Scientist: The target is an immunoglobulin-like domain-containing protein from Gemella, possibly just one domain of it: MERRLERTFYFIIPENATIKVGEDLDLGKDGIIARKAGHSYLDDLIIEGEVDNTKPGTYELVYKVTIDNKEHKRKRLITVVDENV

The starting antibody Fv has a heavy chain (HC) and a light chain (LC), each numbered sequentially: VH: DVQLQESGPSLVKPSQTLSLTCSVTGDSISGKLWSWIRKFPGNRLEYMGYVYIRDRTGYNPSLKSRISITRDTSKNQYYLDLNSVTTEDTATYYCANSMLAYWGQGTLVTVSA VL: DIVLTQSPATLSVTPGNSVSLSCRASQSIDDFLHWYQQKSHESPRLLIKFATTLQSGIPSRFSGSGSGTDFTLSINSVETEDFGMYFCQQDDSYPYTFGGGTKLEIK

Colleague: All structures and effects of changes here come from computational prediction, not measurement.

Scientist: What does LC F50G, in CDR-L2, do?

Colleague: It is predicted to be deleterious. LC Phe50 rests against target Glu60, Val62 and Lys75, and with glycine there is no reliable pose. Removing the ring probably uncovers the valine and the nonpolar stems of its charged neighbours. The starting design remains the parent.

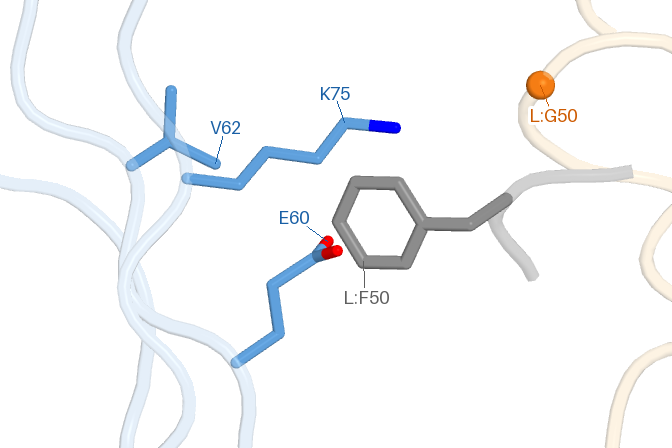
LC F50G beside target Glu60, Val62 and Lys75, with the old side chain gray, the new residue orange and target residues blue. Dashes in these pictures mark polar contacts in a single prediction; the text goes by what most predictions agree on, which may be fewer bonds.

Scientist: How about HC Y50L together with LC D92F/Y96I?

Colleague: That variant is predicted to be strongly deleterious. In the parent, HC Tyr50 lies against target Ile46, the LC Asp92 backbone hydrogen-bonds to target Lys73, and LC Tyr96 hydrogen-bonds to target Lys64 and Glu71. The variant cannot be placed with confidence, and no single change can be blamed.

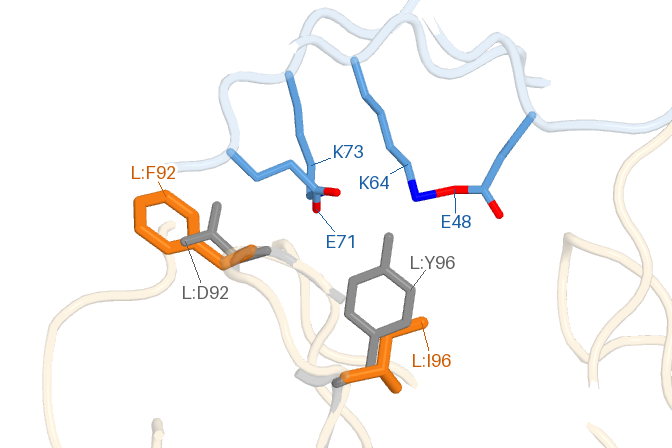
LC D92F/Y96I laid onto the parent's pose, near target Glu48, Lys64, Glu71 and Lys73.

Scientist: And HC L33K/Y52F with LC S93E?

Colleague: The prediction is again strongly deleterious. HC Leu33 sits against target Ile46 and Glu48, while HC Tyr52 touches Ile46 and hydrogen-bonds to the target's Ile47 backbone. LC Ser93 only grazes target Lys73. Losing the tyrosine hydroxyl or putting a charge beside the isoleucine could hurt, but there is no dependable structure to check.

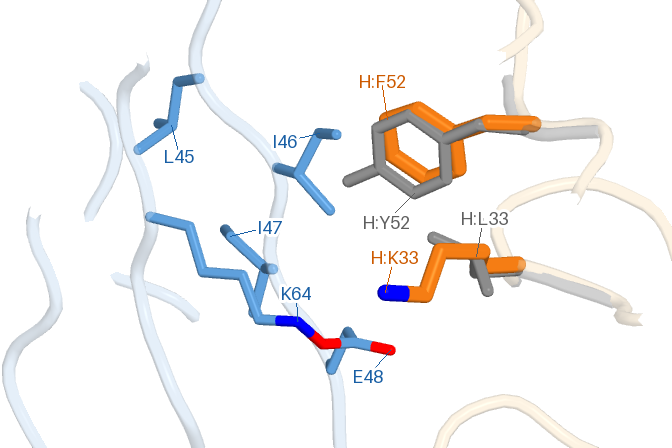
HC L33K/Y52F laid onto the parent's pose, with target Leu45, Ile46, Ile47, Glu48 and Lys64.

Scientist: What happens with LC S93Q alone, in CDR-L3?

Colleague: This change is predicted to be beneficial. Where serine hardly reaches target Lys73, glutamine hydrogen-bonds to the backbone of target Glu71. The longer side chain plausibly spans a gap that serine cannot. This variant becomes the parent.

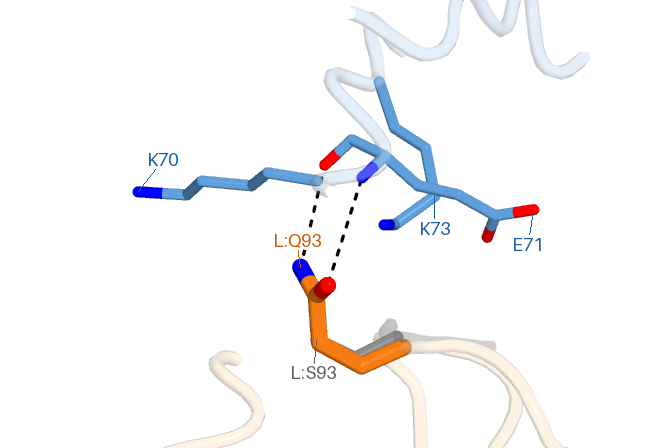
LC S93Q with target Lys70, Glu71 and Lys73.

Scientist: What about HC K32V, in CDR-H1?

Colleague: A deleterious effect is predicted. HC Lys32 lies against target Glu50 and forms a salt bridge with it. Valine keeps the contact but cannot pair with the charge, and HC Ser98 also loses its hydrogen bond to target Glu48. The cost may come from giving up polar contacts with nothing in return.

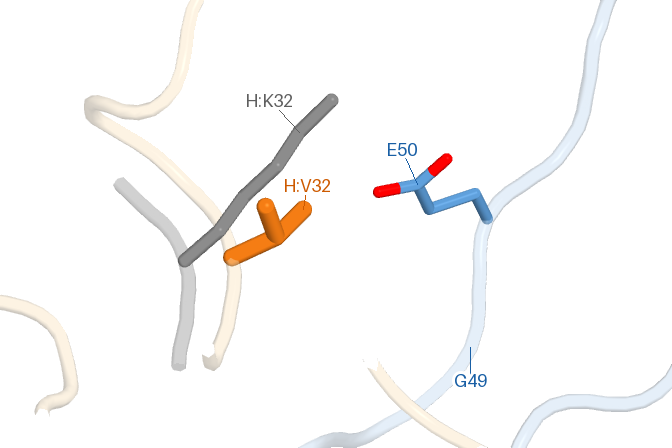
HC K32V beside target Gly49 and Glu50.

Scientist: Suppose HC R56K is combined with LC D91N/Y94H.

Colleague: Together they are predicted to be beneficial, and all are carried forward. In CDR-H2, HC Arg56 hydrogen-bonds to the backbone of target Asp44 and Leu45. Lysine keeps the Asp44 bond, adds a salt bridge to that residue and leans on target Ile46. In CDR-L3, LC Asn91 removes a negative charge near target Glu48, and its backbone bonds to target Lys64. LC His94 rests on and hydrogen-bonds to target Glu71, which tyrosine only brushes.

Elsewhere, LC Tyr96 gains a hydrogen bond to target Glu48 as HC Ser98 and Met99 lose theirs, and HC Leu33 comes off target Ile46. Better charge matching may explain the gain, but the credit cannot be divided.

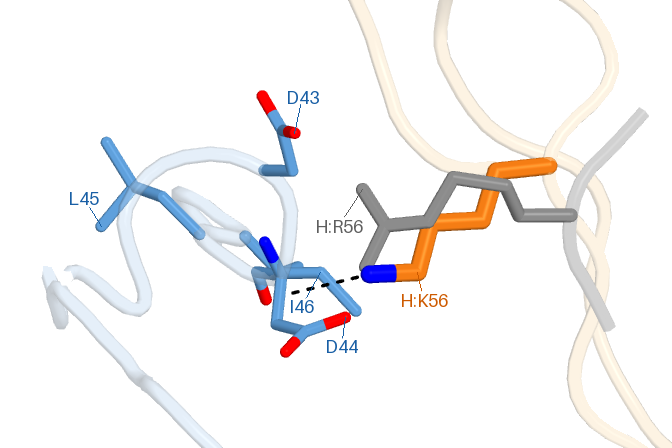
HC R56K with target Asp43, Asp44, Leu45 and Ile46.

Scientist: How does LC F32L/T53V/Y96F compare with that parent?

Colleague: It is predicted to be highly deleterious, with no trustworthy pose. In the parent, LC Phe32 covers target Val62 and Lys73, LC Thr53 scarcely meets target Glu60, and LC Tyr96 hydrogen-bonds to target Glu48 and Lys64. An aromatic ring and a bonding hydroxyl disappear together, so either loss could matter.

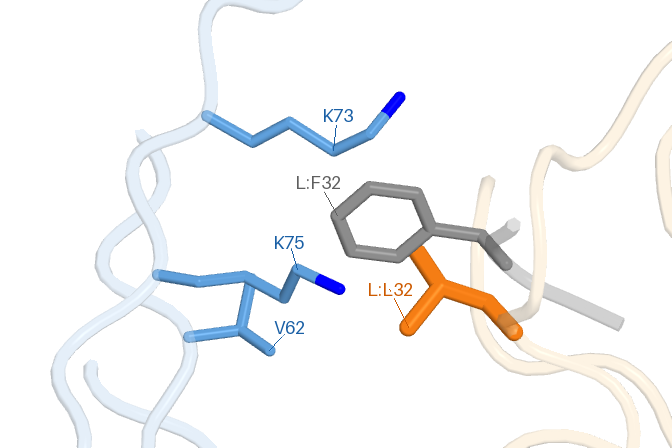
LC F32L near target Val62, Lys73 and Lys75.

Scientist: What does LC F32R, in CDR-L1, do?

Colleague: Arginine there is predicted to be strongly deleterious. The parent's ring lies over target Val62 and Lys73, whereas the variant has no convincing placement. A flexible, positive side chain probably suits neither the nonpolar valine nor the nearby lysines.

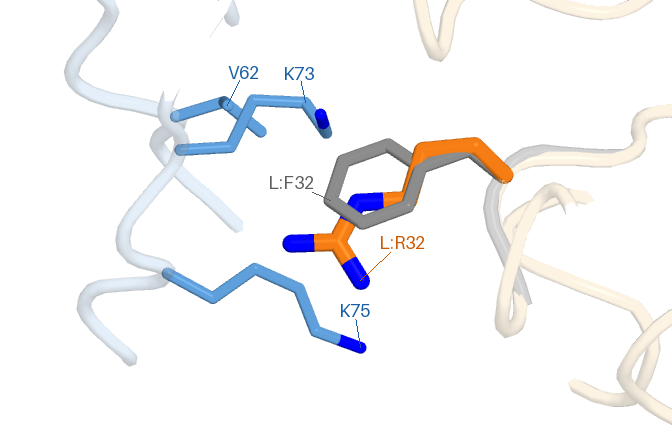
LC F32R laid onto the parent's pose, beside target Val62, Lys73 and Lys75.

Scientist: And LC F32L by itself?

Colleague: That too is predicted to be strongly deleterious. Leucine still meets target Lys73 but loses Val62, and the LC Asp92 backbone no longer bonds to that lysine. LC Tyr96 gains contact with target Glu48, without rescuing the variant. Being hydrophobic seems insufficient here: the site appears to need the ring's size and flat shape.

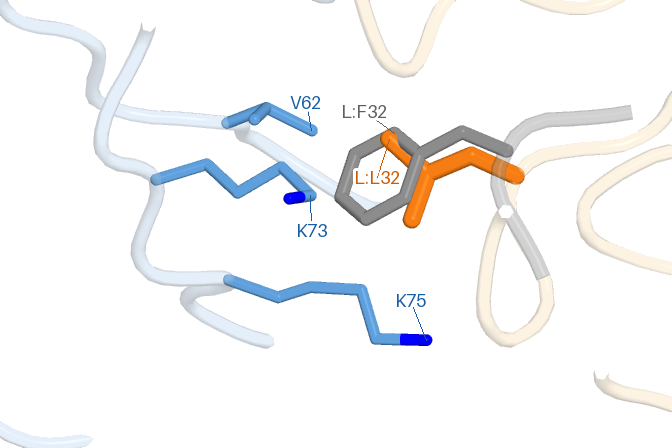
LC F32L with target Val62, Lys73 and Lys75.

Scientist: What of HC M99H with LC D31Q/F32S?

Colleague: The combination is predicted to be very deleterious. HC His99 keeps methionine's contacts with target Glu48 and Gly49 and adds a hydrogen bond to the target's Glu60 backbone. However, LC Gln31 gives up the salt bridge to target Lys75, and LC Ser32 loses target Val62 and hardly reaches Lys73. LC Asp92 also lets go of that lysine, and HC Lys32 loses its bridge to target Glu50. The missing ring is a likely contributor, given the single changes there.

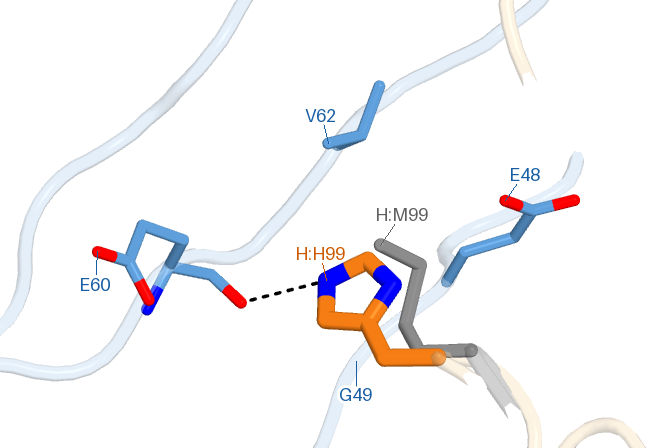
HC M99H among target Glu48, Gly49, Glu60 and Val62.

Scientist: How does HC S98E, in CDR-H3, fare?

Colleague: A large deleterious effect is predicted. HC Ser98 fits against target Glu48 and hydrogen-bonds to the target's Gly49 backbone. Glutamate gives no reliable pose, probably because it forces bulk and negative charge in between target Glu48 and Glu50.

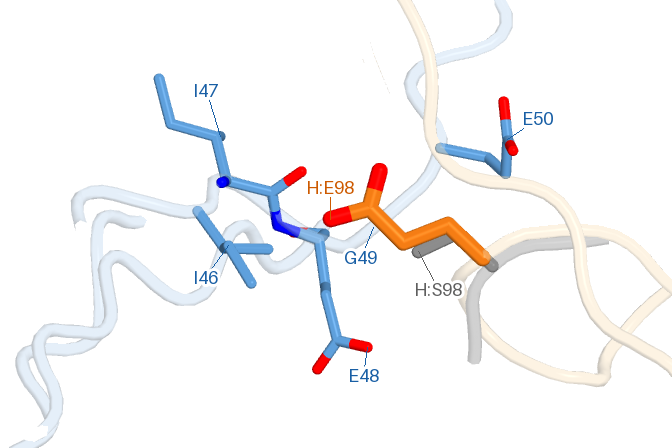
HC S98E laid onto the parent's pose, along target Ile46 through Glu50.

Scientist: What about HC L33V, in CDR-H1?

Colleague: It is predicted to be neutral, so the parent keeps leucine. Leucine rests on target Glu48, while the shorter valine only skims target Ile46, Ile47 and Glu48. Close contact from this position apparently adds little.

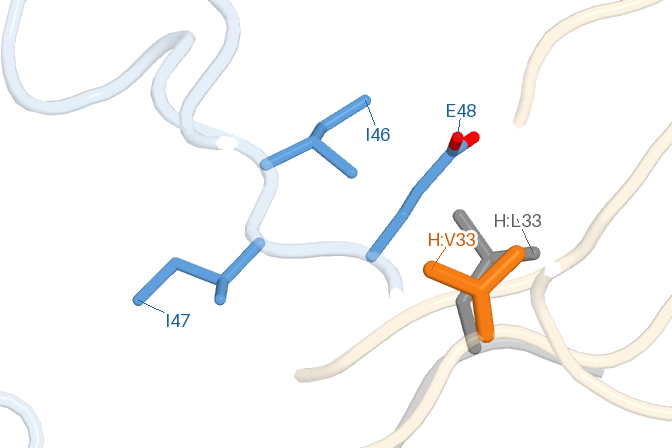
HC L33V beside target Ile46, Ile47 and Glu48.

Scientist: And HC S98R/M99W with LC N91P?

Colleague: This variant is predicted to be strongly deleterious. HC Arg98 trades serine's contacts with target Glu48 and Gly49 for a salt bridge to Glu50. HC Trp99 keeps methionine's contacts and extends over target Glu60 and Val62. But LC Pro91, which has no backbone NH, loses the bond to target Lys64. LC His94 loses contacts with target Glu71, and LC Tyr96 switches a hydrogen bond from target Glu48 to Glu71. Disturbance of CDR-L3 may outweigh the added contacts, though no change is isolated.

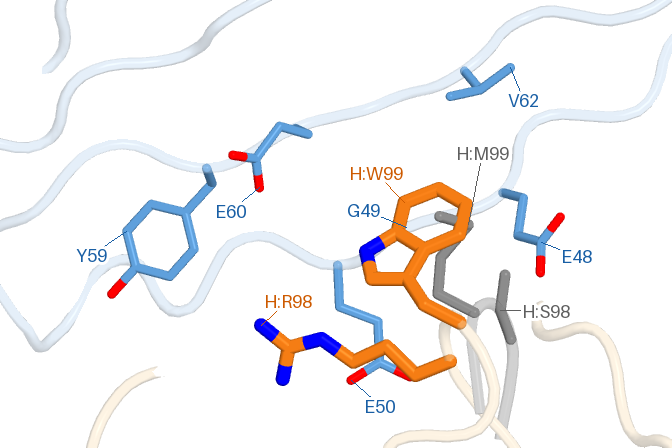
HC S98R/M99W with target Glu48, Gly49, Glu50, Tyr59, Glu60 and Val62.

Scientist: What is the effect of HC I53T, in CDR-H2?

Colleague: The prediction is neutral, and the parent stays. Isoleucine just brushes target Lys29, and threonine makes no consistent contact, as fits a position at the rim of the interface.

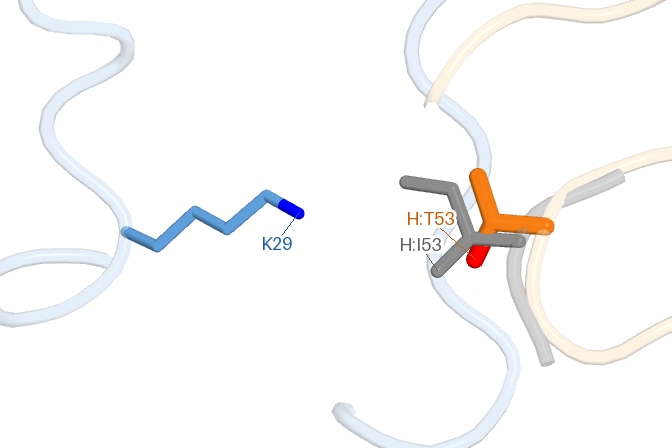
HC I53T near target Lys29.

Scientist: And HC K56Y, in the same loop?

Colleague: Tyrosine is predicted to be highly deleterious. It preserves the contact with target Ile46 but loses both the salt bridge and the backbone hydrogen bond to target Asp44. A new bond from HC Ser98 to target Glu50 does not compensate. Since arginine and lysine both engage that aspartate, a long, positive donor seems to suit the site.

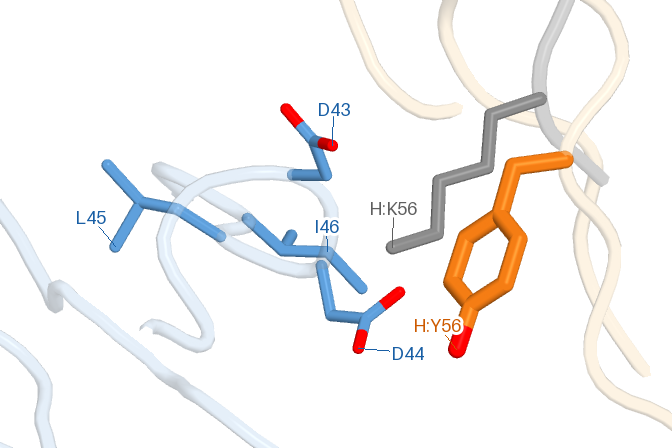
HC K56Y beside target Asp43, Asp44, Leu45 and Ile46.

Scientist: What does LC Y96F, in CDR-L3, do alone?

Colleague: It is predicted to be deleterious. Without the hydroxyl, the hydrogen bonds to target Glu48 and Lys64 vanish and the ring only grazes them, suggesting that this position needs a polar tip. The heavy chain's contacts shift too. HC Ser98 gains a bond to target Glu50, HC Lys32 loses its bridge to it, and the like-charged HC Asp27 is no longer close to it. HC Leu33 comes off target Glu48.

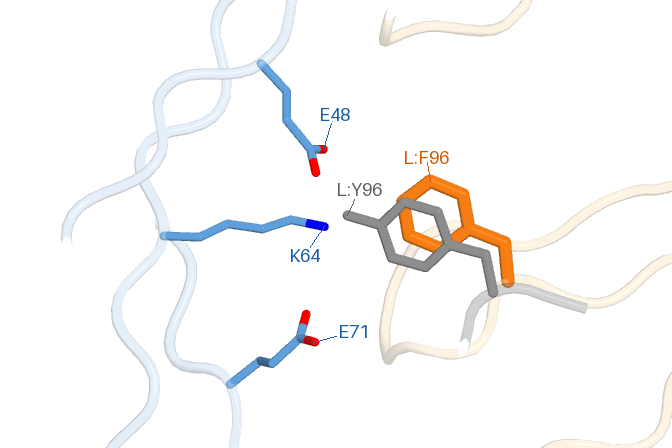
LC Y96F with target Glu48, Lys64 and Glu71.

Scientist: How about HC Y50P, in CDR-H2?

Colleague: Proline is predicted to be severely deleterious. HC Tyr50 lies against target Ile46, and the variant has no dependable pose. Proline removes that aromatic surface and may also distort the strand leading into the loop.

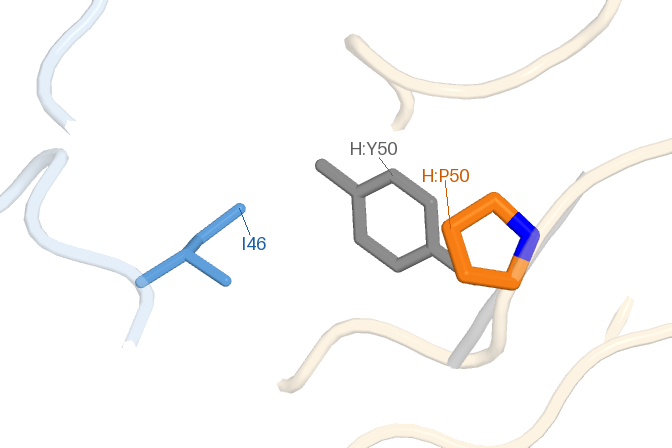
HC Y50P laid onto the parent's pose, beside target Ile46.

Scientist: What happens with LC Y96R?

Colleague: The change is predicted to be beneficial and is kept. Tyrosine's hydrogen bonds to target Glu48 and Lys64 give way to a salt bridge with Glu48, and LC Asn91 gains a hydrogen bond to the same glutamate. This apparently outweighs placing arginine near the positive target Lys64. The heavy chain's contacts shift just as with LC Y96F, so the opposite outcomes probably reflect how well target Glu48 is engaged.

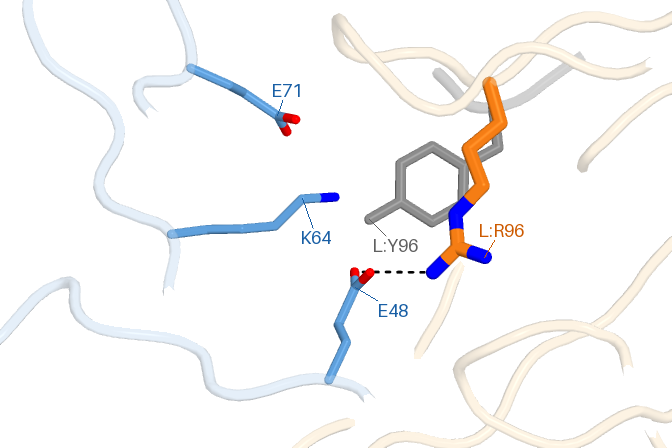
LC Y96R with target Glu48, Lys64 and Glu71.

Scientist: Which design is best overall?

Colleague: The one carrying HC R56K and LC D91N/S93Q/Y94H/Y96R. It is predicted to be far better than the start, with a confidently modelled interface: VH: DVQLQESGPSLVKPSQTLSLTCSVTGDSISGKLWSWIRKFPGNRLEYMGYVYIRDKTGYNPSLKSRISITRDTSKNQYYLDLNSVTTEDTATYYCANSMLAYWGQGTLVTVSA VL: DIVLTQSPATLSVTPGNSVSLSCRASQSIDDFLHWYQQKSHESPRLLIKFATTLQSGIPSRFSGSGSGTDFTLSINSVETEDFGMYFCQQNDQHPRTFGGGTKLEIK

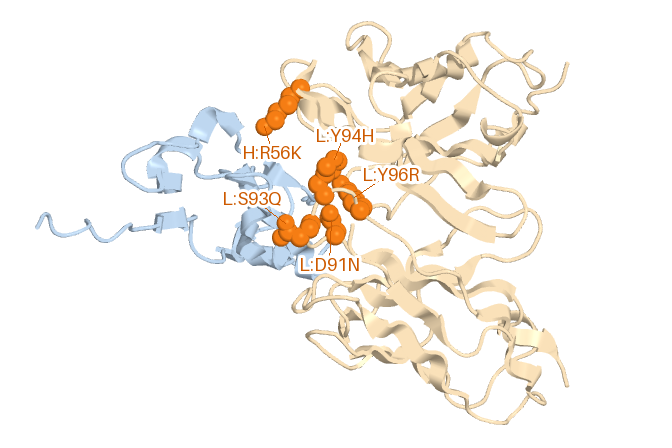
The whole final complex, with the target pale blue, the binder pale orange and side chains that differ from the start as orange spheres.

Scientist: So what does this target want from a binder?

Colleague: The predictions favor aromatic rings over its nonpolar patches: LC Phe32 and Phe50 over target Val62 and the neighbouring lysines, and HC Tyr50 over target Ile46. HC Tyr52 joins them there, though it is never changed alone.

They also favor positive or hydrogen-bonding partners for the target's acidic residues: HC Lys56 for Asp44, LC Arg96 and Asn91 for Glu48, LC Gln93 for the Glu71 backbone, and the small HC Ser98 for Glu50. HC Lys32 is preferred to valine, although the best design does without its salt bridge. HC positions 33 and 53 tolerate valine and threonine, respectively.

The predictions argue against replacing the rings, even with leucine at LC 32, against an acid at HC 98, and against losing the polar contacts at HC 56 or LC 96. Extra contacts from a larger residue at HC 99 do not rescue variants that also give up light-chain contacts.